Designing a nanobody against transcription elongation factor GreAB

The binder covers a patch of strands and loops on transcription elongation factor GreAB from Burkholderiales, where charged side chains lie among hydrophobic ones and exposed backbone. All structures and outcomes here are computed, and none has been tested in the laboratory.

Target sequence: MSTDPSGERLLTELDHVRLNRLLGRHHQPDLDEVLAQTAVVASHEVTADTVTMNSRVEVSELASGRRQILTLCYPQDADPAQARISVLSPAGAALIGRRAGSLVTWQQPGGQVARVHLLRILFQPEASGDYLA

Starting nanobody: EVQLVESGGGTVQPGGSLRLSCEVSGTIERISYMGWDRQAPGKQRELVATIISDGSTGYADSVKGRFAISRDKDKNTVYLEMNNLKPEDTAVYYCDVSVIIRGKGYYSSSWGQGTQVTVSS

Co-folded model of the target and the binder:
């Protein structure tokens, strides 16, 4: 049984504040919805299997089985060549606050739906004791 | 400590079948992901199959329709049913998991020791 299958999120207080500030300067309706509906906890209370800002995660594409490692970051740090994706991107907005073991989906440019399994969190700043990242 | 115990590998002729299993030890609070990777000689490790917490499954293109992943929630065990095996399926197969362990927190094991599957004519 899953009470929170595809849309429920958990953010740290710090991420929530910073993402609200970011959206004061940018338009991203999916992320607006995340921020309006999310549960929020202190950074030391977030579970280690939750995608937070600057987390490195491993996903697999359902269509191909292709495995990818991605780092979720703020726009100024985005670098697609190094798999650093902006939280403002469709993929980033779909991943922030999700747990390992989720099916994550988003619309790509051109209207096709991407589908991935979120396999694991490889690095989470909070689990490493870095609450300021 | 979390241990992965893989079994079921062996040598079969083309067209044969094998069933791999992997049992995950420990006091597991949540299983996020279970799956199988493989590595053939001279190749990079590749994903074979995934199963996540809601039972959703994924497969590499090369094995779709021939392999089936499943899990037994009561035993913390994942299975890989491999049918219509081909020489290109020859590889070491590795169990892979992502779990929360009671008292230890989040654990993301890279792989167990692996089990050899050899398909030879």
């Amino acid at each position: 049984m899953s009470t929170d299958p595809s849309g429920e999120r958990l953010l740290t207080e710090l991420d929530h504040v910073r993402l609200n500030r970011l959206l004061g300067r940018h338009h991203q309706p999916d992320l607006d919805e995340v921020l309006a509906q999310t549960a929020v906890v202190a950074s030391h209370e977030v579970t280690a299997d939750t995608v937070t800002m600057n987390s490195r995660v491993e996903v697999s594409e359902l269509a191909s089985g292709r495995r990818q490692i991605l780092t979720l970051c703020y726009p100024q740090d985005a670098d697609p060549a190094q798999a650093r994706i902006s939280v403002l991107s469709p993929a980033g907005a779909a991943l922030i606050g999700r747990r390992a073991g989720s099916l994550v989906t988003w619309q790509q440019p051109g209207g096709q739906v991407a589908r991935v399994h979120l396999l694991r969190i490889l690095f989470q700043p909070e689990a490493s004791g870095d609450y300021l990242a | 400590e979390v241990q992965l115990v893989e079994s079921g590998g062996g040598t079969v002729q083309p067209g044969g079948s094998l069933r791999l299993s992997c049992e995950v030890s420990g006091t597991i609070e949540r299983i996020s992901y279970m799956g199988w990777d493989r590595q053939a000689p001279g190749k990079q490790r590749e994903l074979v199959a995934t199963i996540i917490s809601d039972g959703s499954t994924g497969y590499a293109d090369s094995v779709k329709g021939r392999f089936a992943i499943s899990r037994d929630k009561d035993k913390n065990t994942v299975y890989l049913e491999m049918n219509n095996l081909k020489p290109e399926d020859t590889a070491v197969y590795y169990c892979d998991v992502s779990v929360i362990i009671r008292g230890k927190g989040y654990y993301s094991s890279s792989w167990g020791q692996g089990t050899q599957v050899t398909v030879s004519s």

Numbering runs sequentially along each chain, not by an antibody scheme. At the start, the binder's CDR1 reaches target D49, R99 and A100, its CDR2 lies against G101 to L103 and H117, and its CDR3 follows L119 to I121. The framework meets the target between A63 and R67. Each new design is compared with the working design, the best so far.

Problem: Would S to T at position 56 and S to I at 98 be a step backward?

Solution: Yes, predicted binding worsens greatly. Binder S56 in CDR2 hydrogen-bonds to target H117, and S98 in CDR3 to the backbone of target L119. Isoleucine lacks that hydroxyl, and both replacements add branching that may crowd these sites. No reliable pose emerges.

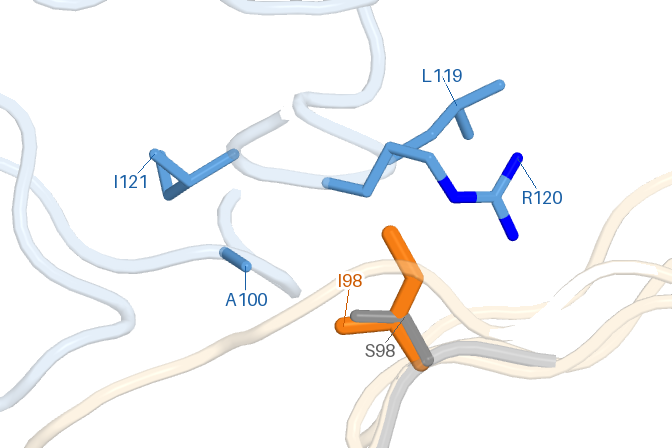
S to I at 98, overlaid on the earlier pose, with the old side chain gray, the new orange, and target A100 and L119 to I121 blue. The close-ups each come from a single predicted structure, whose polar contacts are dashed; only those that persist from model to model count as bonds in the text.

Problem: With S to I at position 32 and S to W at 53, what outcome would you anticipate?

Solution: A large predicted decline. Binder S32 in CDR1 rests on target A100, while S53 in CDR2 grazes G101. The new design cannot be placed confidently, perhaps because this loop leaves little room for bulk.

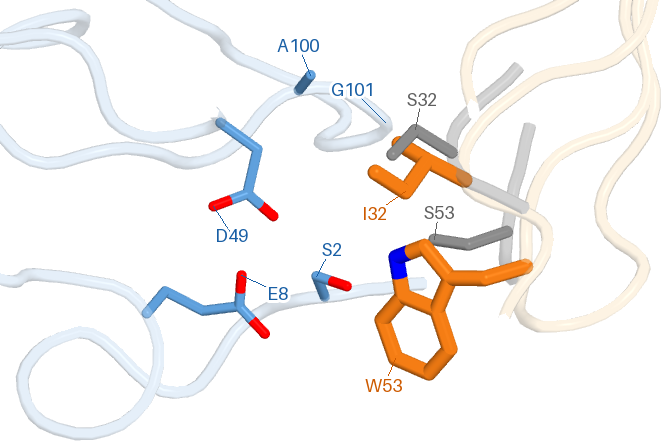
S to I at 32 and S to W at 53, near target A100 and G101.

Problem: Do S to G at position 32 and S to A at 53 leave predicted affinity unchanged?

Solution: No, predicted affinity increases. Binder G32 only brushes target A100 and G101, and A53 has no lasting contact. Elsewhere, binder S56 stops packing on target H117, while Y59 gains a backbone hydrogen bond with target L62. Smaller residues may let the binder settle more favorably. Both enter the working design.

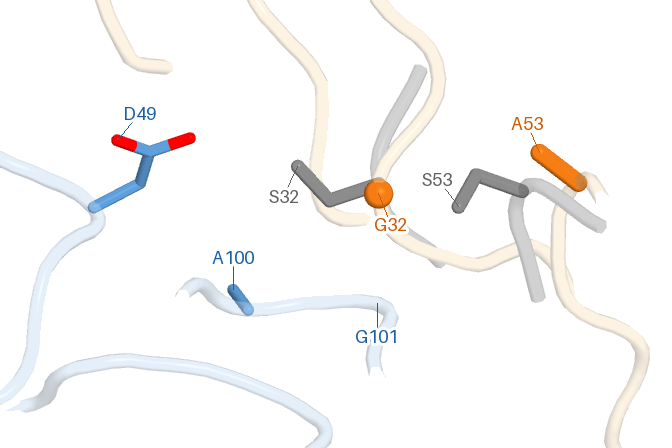
S to G at 32 and S to A at 53, near target D49, A100 and G101.

Problem: Would Y to K at position 33 and Y to H at 106 set the binder back?

Solution: Yes, modelled binding is far worse, with no dependable pose. Binder Y33 in CDR1 packs on target L119. Y106 in CDR3 lies on target A48 and D49 and hydrogen-bonds to the I121 backbone. Lysine lacks a ring, and histidine probably cannot reach as far.

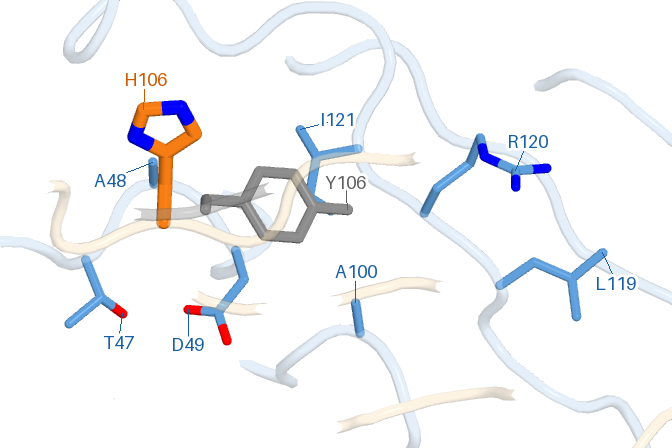
Y to H at 106, overlaid on the earlier pose, with target A48, D49 and I121.

Problem: What would you expect from G to I at position 32 and S to E at 98?

Solution: A steep predicted decline. Binder I32 packs on target A100, and E98 trades the L119 backbone bond for a salt bridge with target R120, while binder R30 stops packing on target R99. The new contacts look attractive, but apparently do not repay the disturbance.

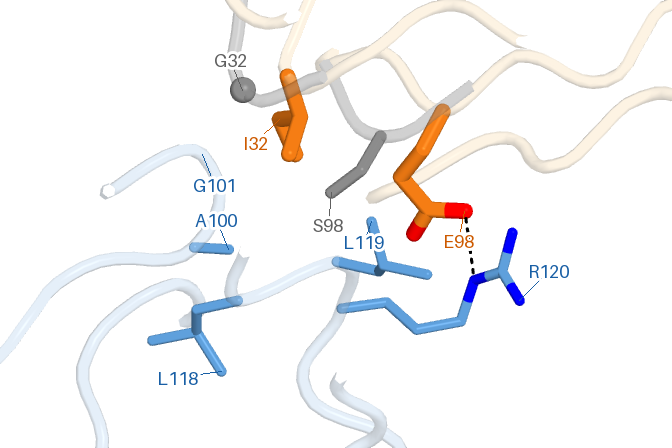
S to E at 98 and G to I at 32, with target A100, L119 and R120.

Problem: Does predicted affinity survive Y to G at position 33 and T to A at 57?

Solution: No, predicted affinity drops. The binder loses its ring on target L119 and the light touch of T57, in CDR2, on target L62 and H117. It adopts a different pose, G33 skimming target V17 and A57 skimming L14 and Y131. The ring may help fix the original placement.

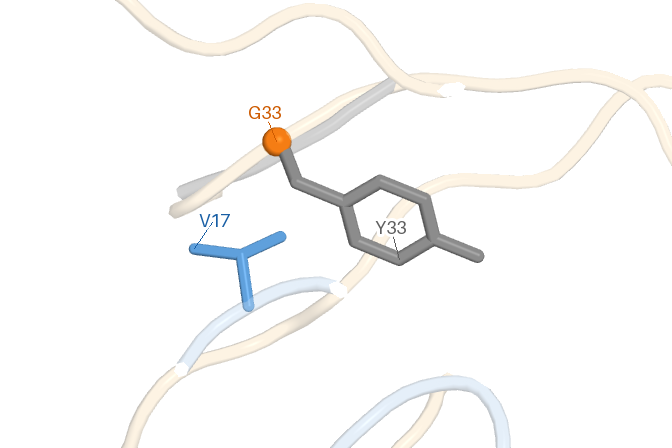
Y to G at 33, with the two binders superimposed, near target V17.

Problem: Would G to A at position 58 and S to L at 108 be a step backward?

Solution: Yes, a large one in the prediction, and the pose becomes uncertain. Binder G58 in CDR2 sits by target L62 and H117, where even a methyl group might intrude. In CDR3, leucine cannot reproduce the hydrogen bond from S108 to target R120.

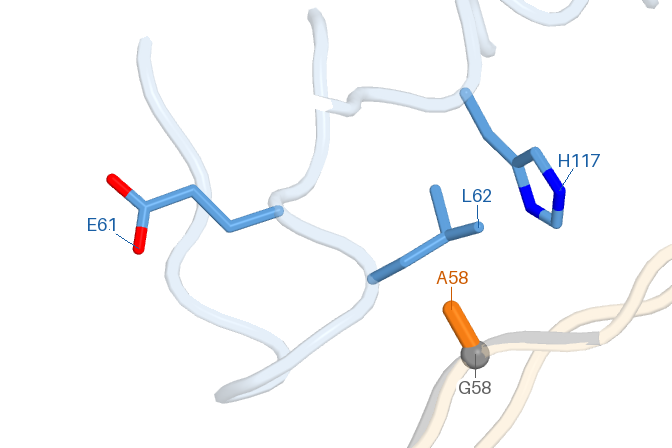
G to A at 58, overlaid on the earlier pose, with target E61, L62 and H117.

Problem: If you tried R to S at position 30 with S to L at 108, what would follow?

Solution: A predicted decline. Binder R30 in CDR1 forms a salt bridge with target D49, hydrogen-bonds to the A100 backbone and packs on R99 despite their like charges. Neither S30 nor L108 holds a contact. A pose survives with L108 here, hinting that A58 contributed to the previous result.

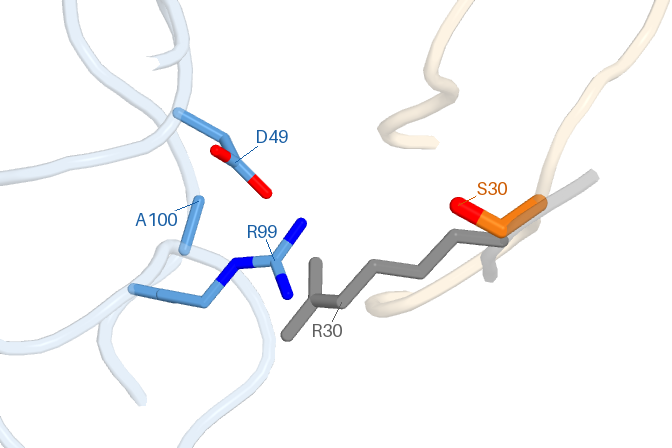
R to S at 30, with target D49, R99 and A100.

Problem: Do Y to S at position 33 and S to M at 98 leave predicted affinity intact?

Solution: No, predicted affinity falls sharply, and no convincing pose remains. Both binder positions touch target L119, so the pair probably removes a ring from its side chain and a hydrogen bond from its backbone together.

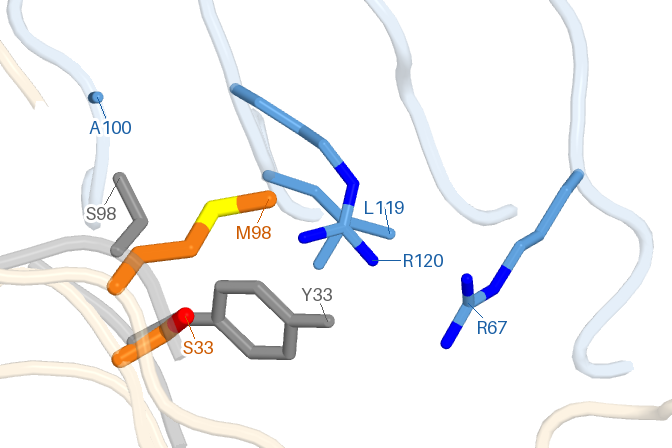
S to M at 98 and Y to S at 33, near target L119 and R120.

Problem: Would T to P at position 57 and Y to H at 59 be a setback?

Solution: Yes, computed binding worsens. Binder Y59 in CDR2 makes backbone hydrogen bonds with target L62 and G65, whereas H59 merely skirts that stretch and P57 grazes target H117. Proline may distort the strand that pairs there. A new bond from the binder's S109 backbone to target R120 does not compensate.

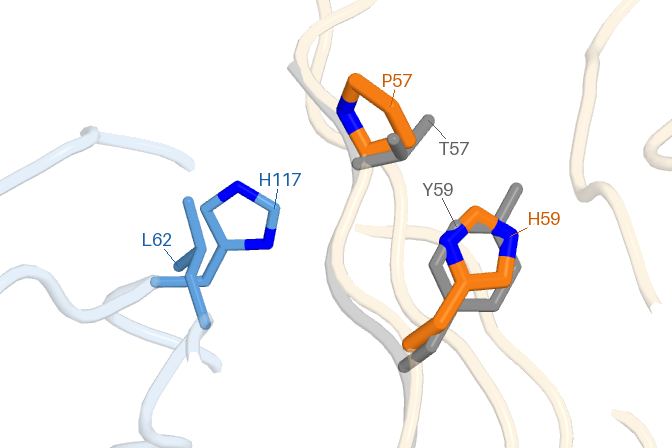
Y to H at 59 and T to P at 57, with target L62 and H117.

Problem: What do you anticipate from T to E at position 57 and D to Y at 96?

Solution: A severe predicted decline, without a trustworthy pose. Binder D96 in CDR3 forms salt bridges with both target R67 and R120, which a bulky, neutral tyrosine cannot do. That seems likelier to matter than the faint contacts of T57, though the two are not separated.

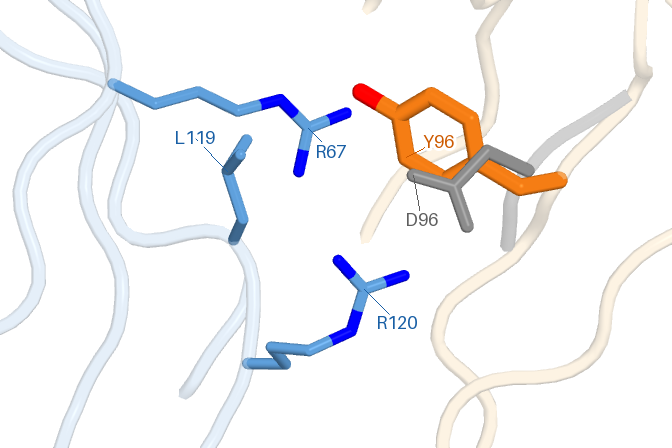
D to Y at 96, overlaid on the earlier pose, with target R67 and R120.

Problem: Is predicted affinity preserved by Y to E at position 59 and S to K at 98?

Solution: No, predicted affinity drops greatly, and placement is unreliable. Lysine replaces the binder's hydroxyl at the target L119 backbone with a long, positive side chain near target R120. Glutamate might also unsettle the binder's backbone pairing with target L62 and G65.

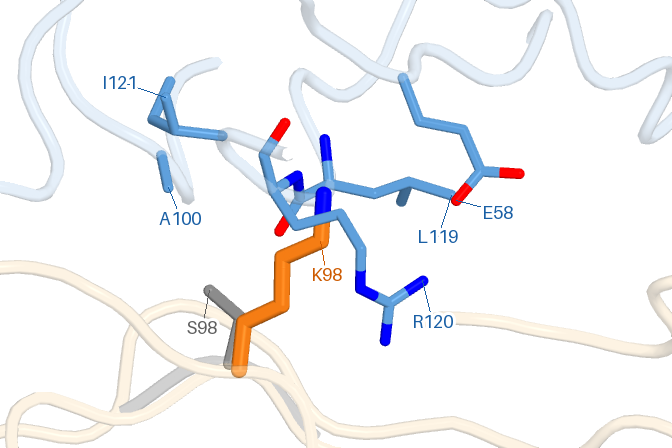
S to K at 98, overlaid on the earlier pose, with target L119 and R120.

Problem: Would Y to R at position 106 and S to D at 109 move the binder backward?

Solution: Yes, predicted binding worsens. In CDR3, D109 turns a glancing contact with target R120 into a salt bridge, and binder Y33 gains packing there. But R106 keeps none of the tyrosine's contacts with target A48, D49 and I121, a loss that plausibly outweighs the gains.

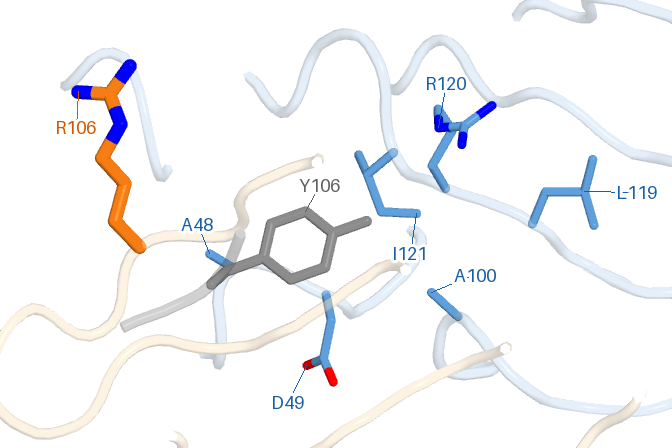
Y to R at 106, with target A48, D49 and I121.

Problem: How would you expect G to Y at position 32 and Y to L at 33 to fare?

Solution: Much worse in the prediction, with no settled pose. Tyrosine may overfill the space beside target A100 and G101. Leucine is hydrophobic, but may cover target L119 less well than a flat ring.

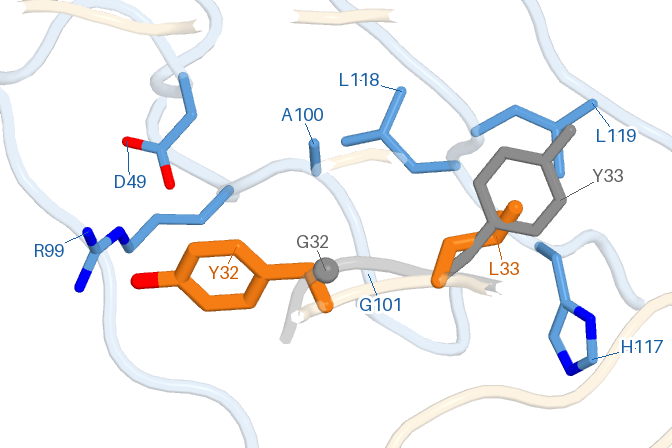
Y to L at 33 and G to Y at 32, overlaid on the earlier pose, with target A100, G101 and L119.

Problem: Do Y to F at position 33 and I to L at 100 leave predicted affinity where it was?

Solution: No, predicted affinity rises. Binder F33 packs on target R120 as well as L119. In CDR3, L100 extends the isoleucine's contact with target D49 to T47, and binder S98 gains packing on target R120. These modest reshapings seem to improve the fit, and both join the working design.

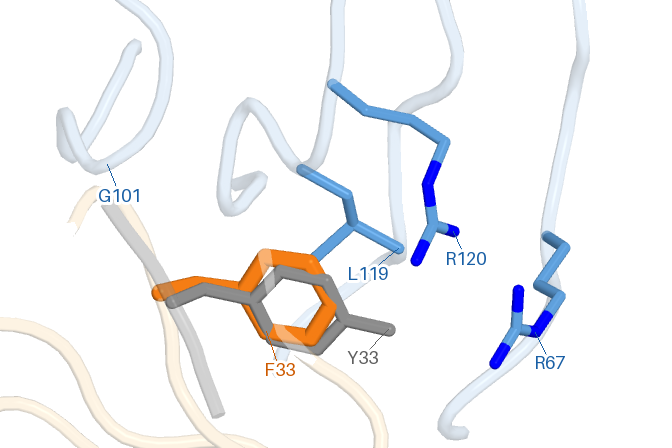
Y to F at 33, with target L119 and R120.

Problem: Would T to L at position 57 and D to E at 96 be a step backward?

Solution: Yes, modelled binding worsens greatly, with no credible pose. Glutamate keeps the charge, but its extra length may spoil the bridges to target R67 and R120. Leucine could also disturb the binder strand beside target L62 and H117.

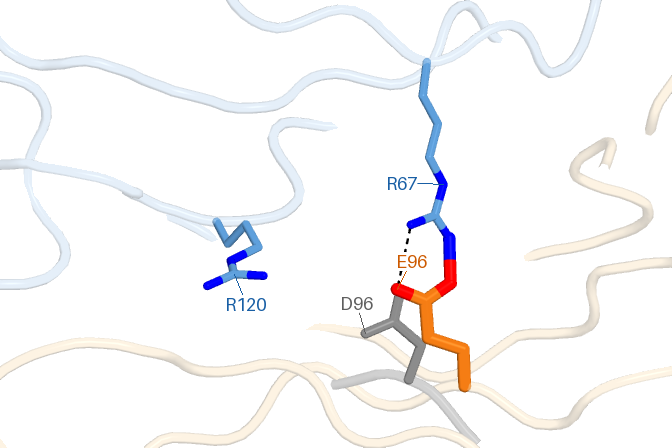
D to E at 96, with target R67 and R120.

Problem: With F to Y at position 33 and S to D at 109, what outcome would you anticipate?

Solution: A predicted decline. Binder Y33 keeps the packing and adds a hydrogen bond to target R120, but D109 finds no steady partner, and binder Y106 loses its bond to the target I121 backbone. The contacts do not reveal which substitution is responsible.

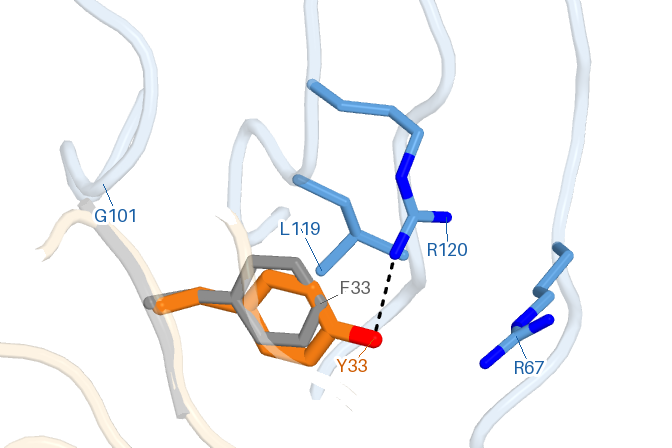
F to Y at 33, with target L119 and R120.

The best design overall carries G32, F33, A53 and L100. It is predicted to bind far better than the starting nanobody, with a confidently modelled interface.

Final nanobody: EVQLVESGGGTVQPGGSLRLSCEVSGTIERIGFMGWDRQAPGKQRELVATIIADGSTGYADSVKGRFAISRDKDKNTVYLEMNNLKPEDTAVYYCDVSVLIRGKGYYSSSWGQGTQVTVSS

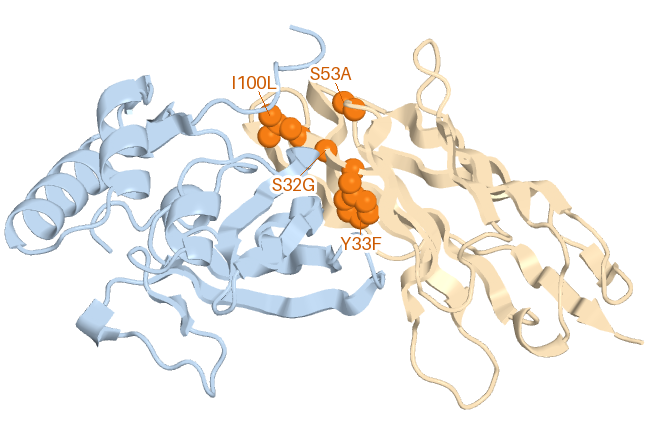
The final complex, with the target pale blue, the binder pale orange and the changed side chains as orange spheres.

Because substitutions came in pairs, individual preferences are inferences. The predictions favor a short acid at binder position 96 between target R67 and R120, alongside binder D37 on R67, and arginine at 30 for target D49. They favor a ring at 33, phenylalanine in the best design, over target L119, with leucine at 100 and tyrosine at 106 against the target's T47 to D49 loop.

They also favor very small binder residues at 32, 53 and 58, serines at 56, 98 and 108 for hydrogen bonds, and T57 and Y59 left in place beside target L62. What they disfavor is bulk beside target A100 and G101, larger side chains at binder 96 or 98, and new salt bridges to target R120 that come at the cost of existing contacts.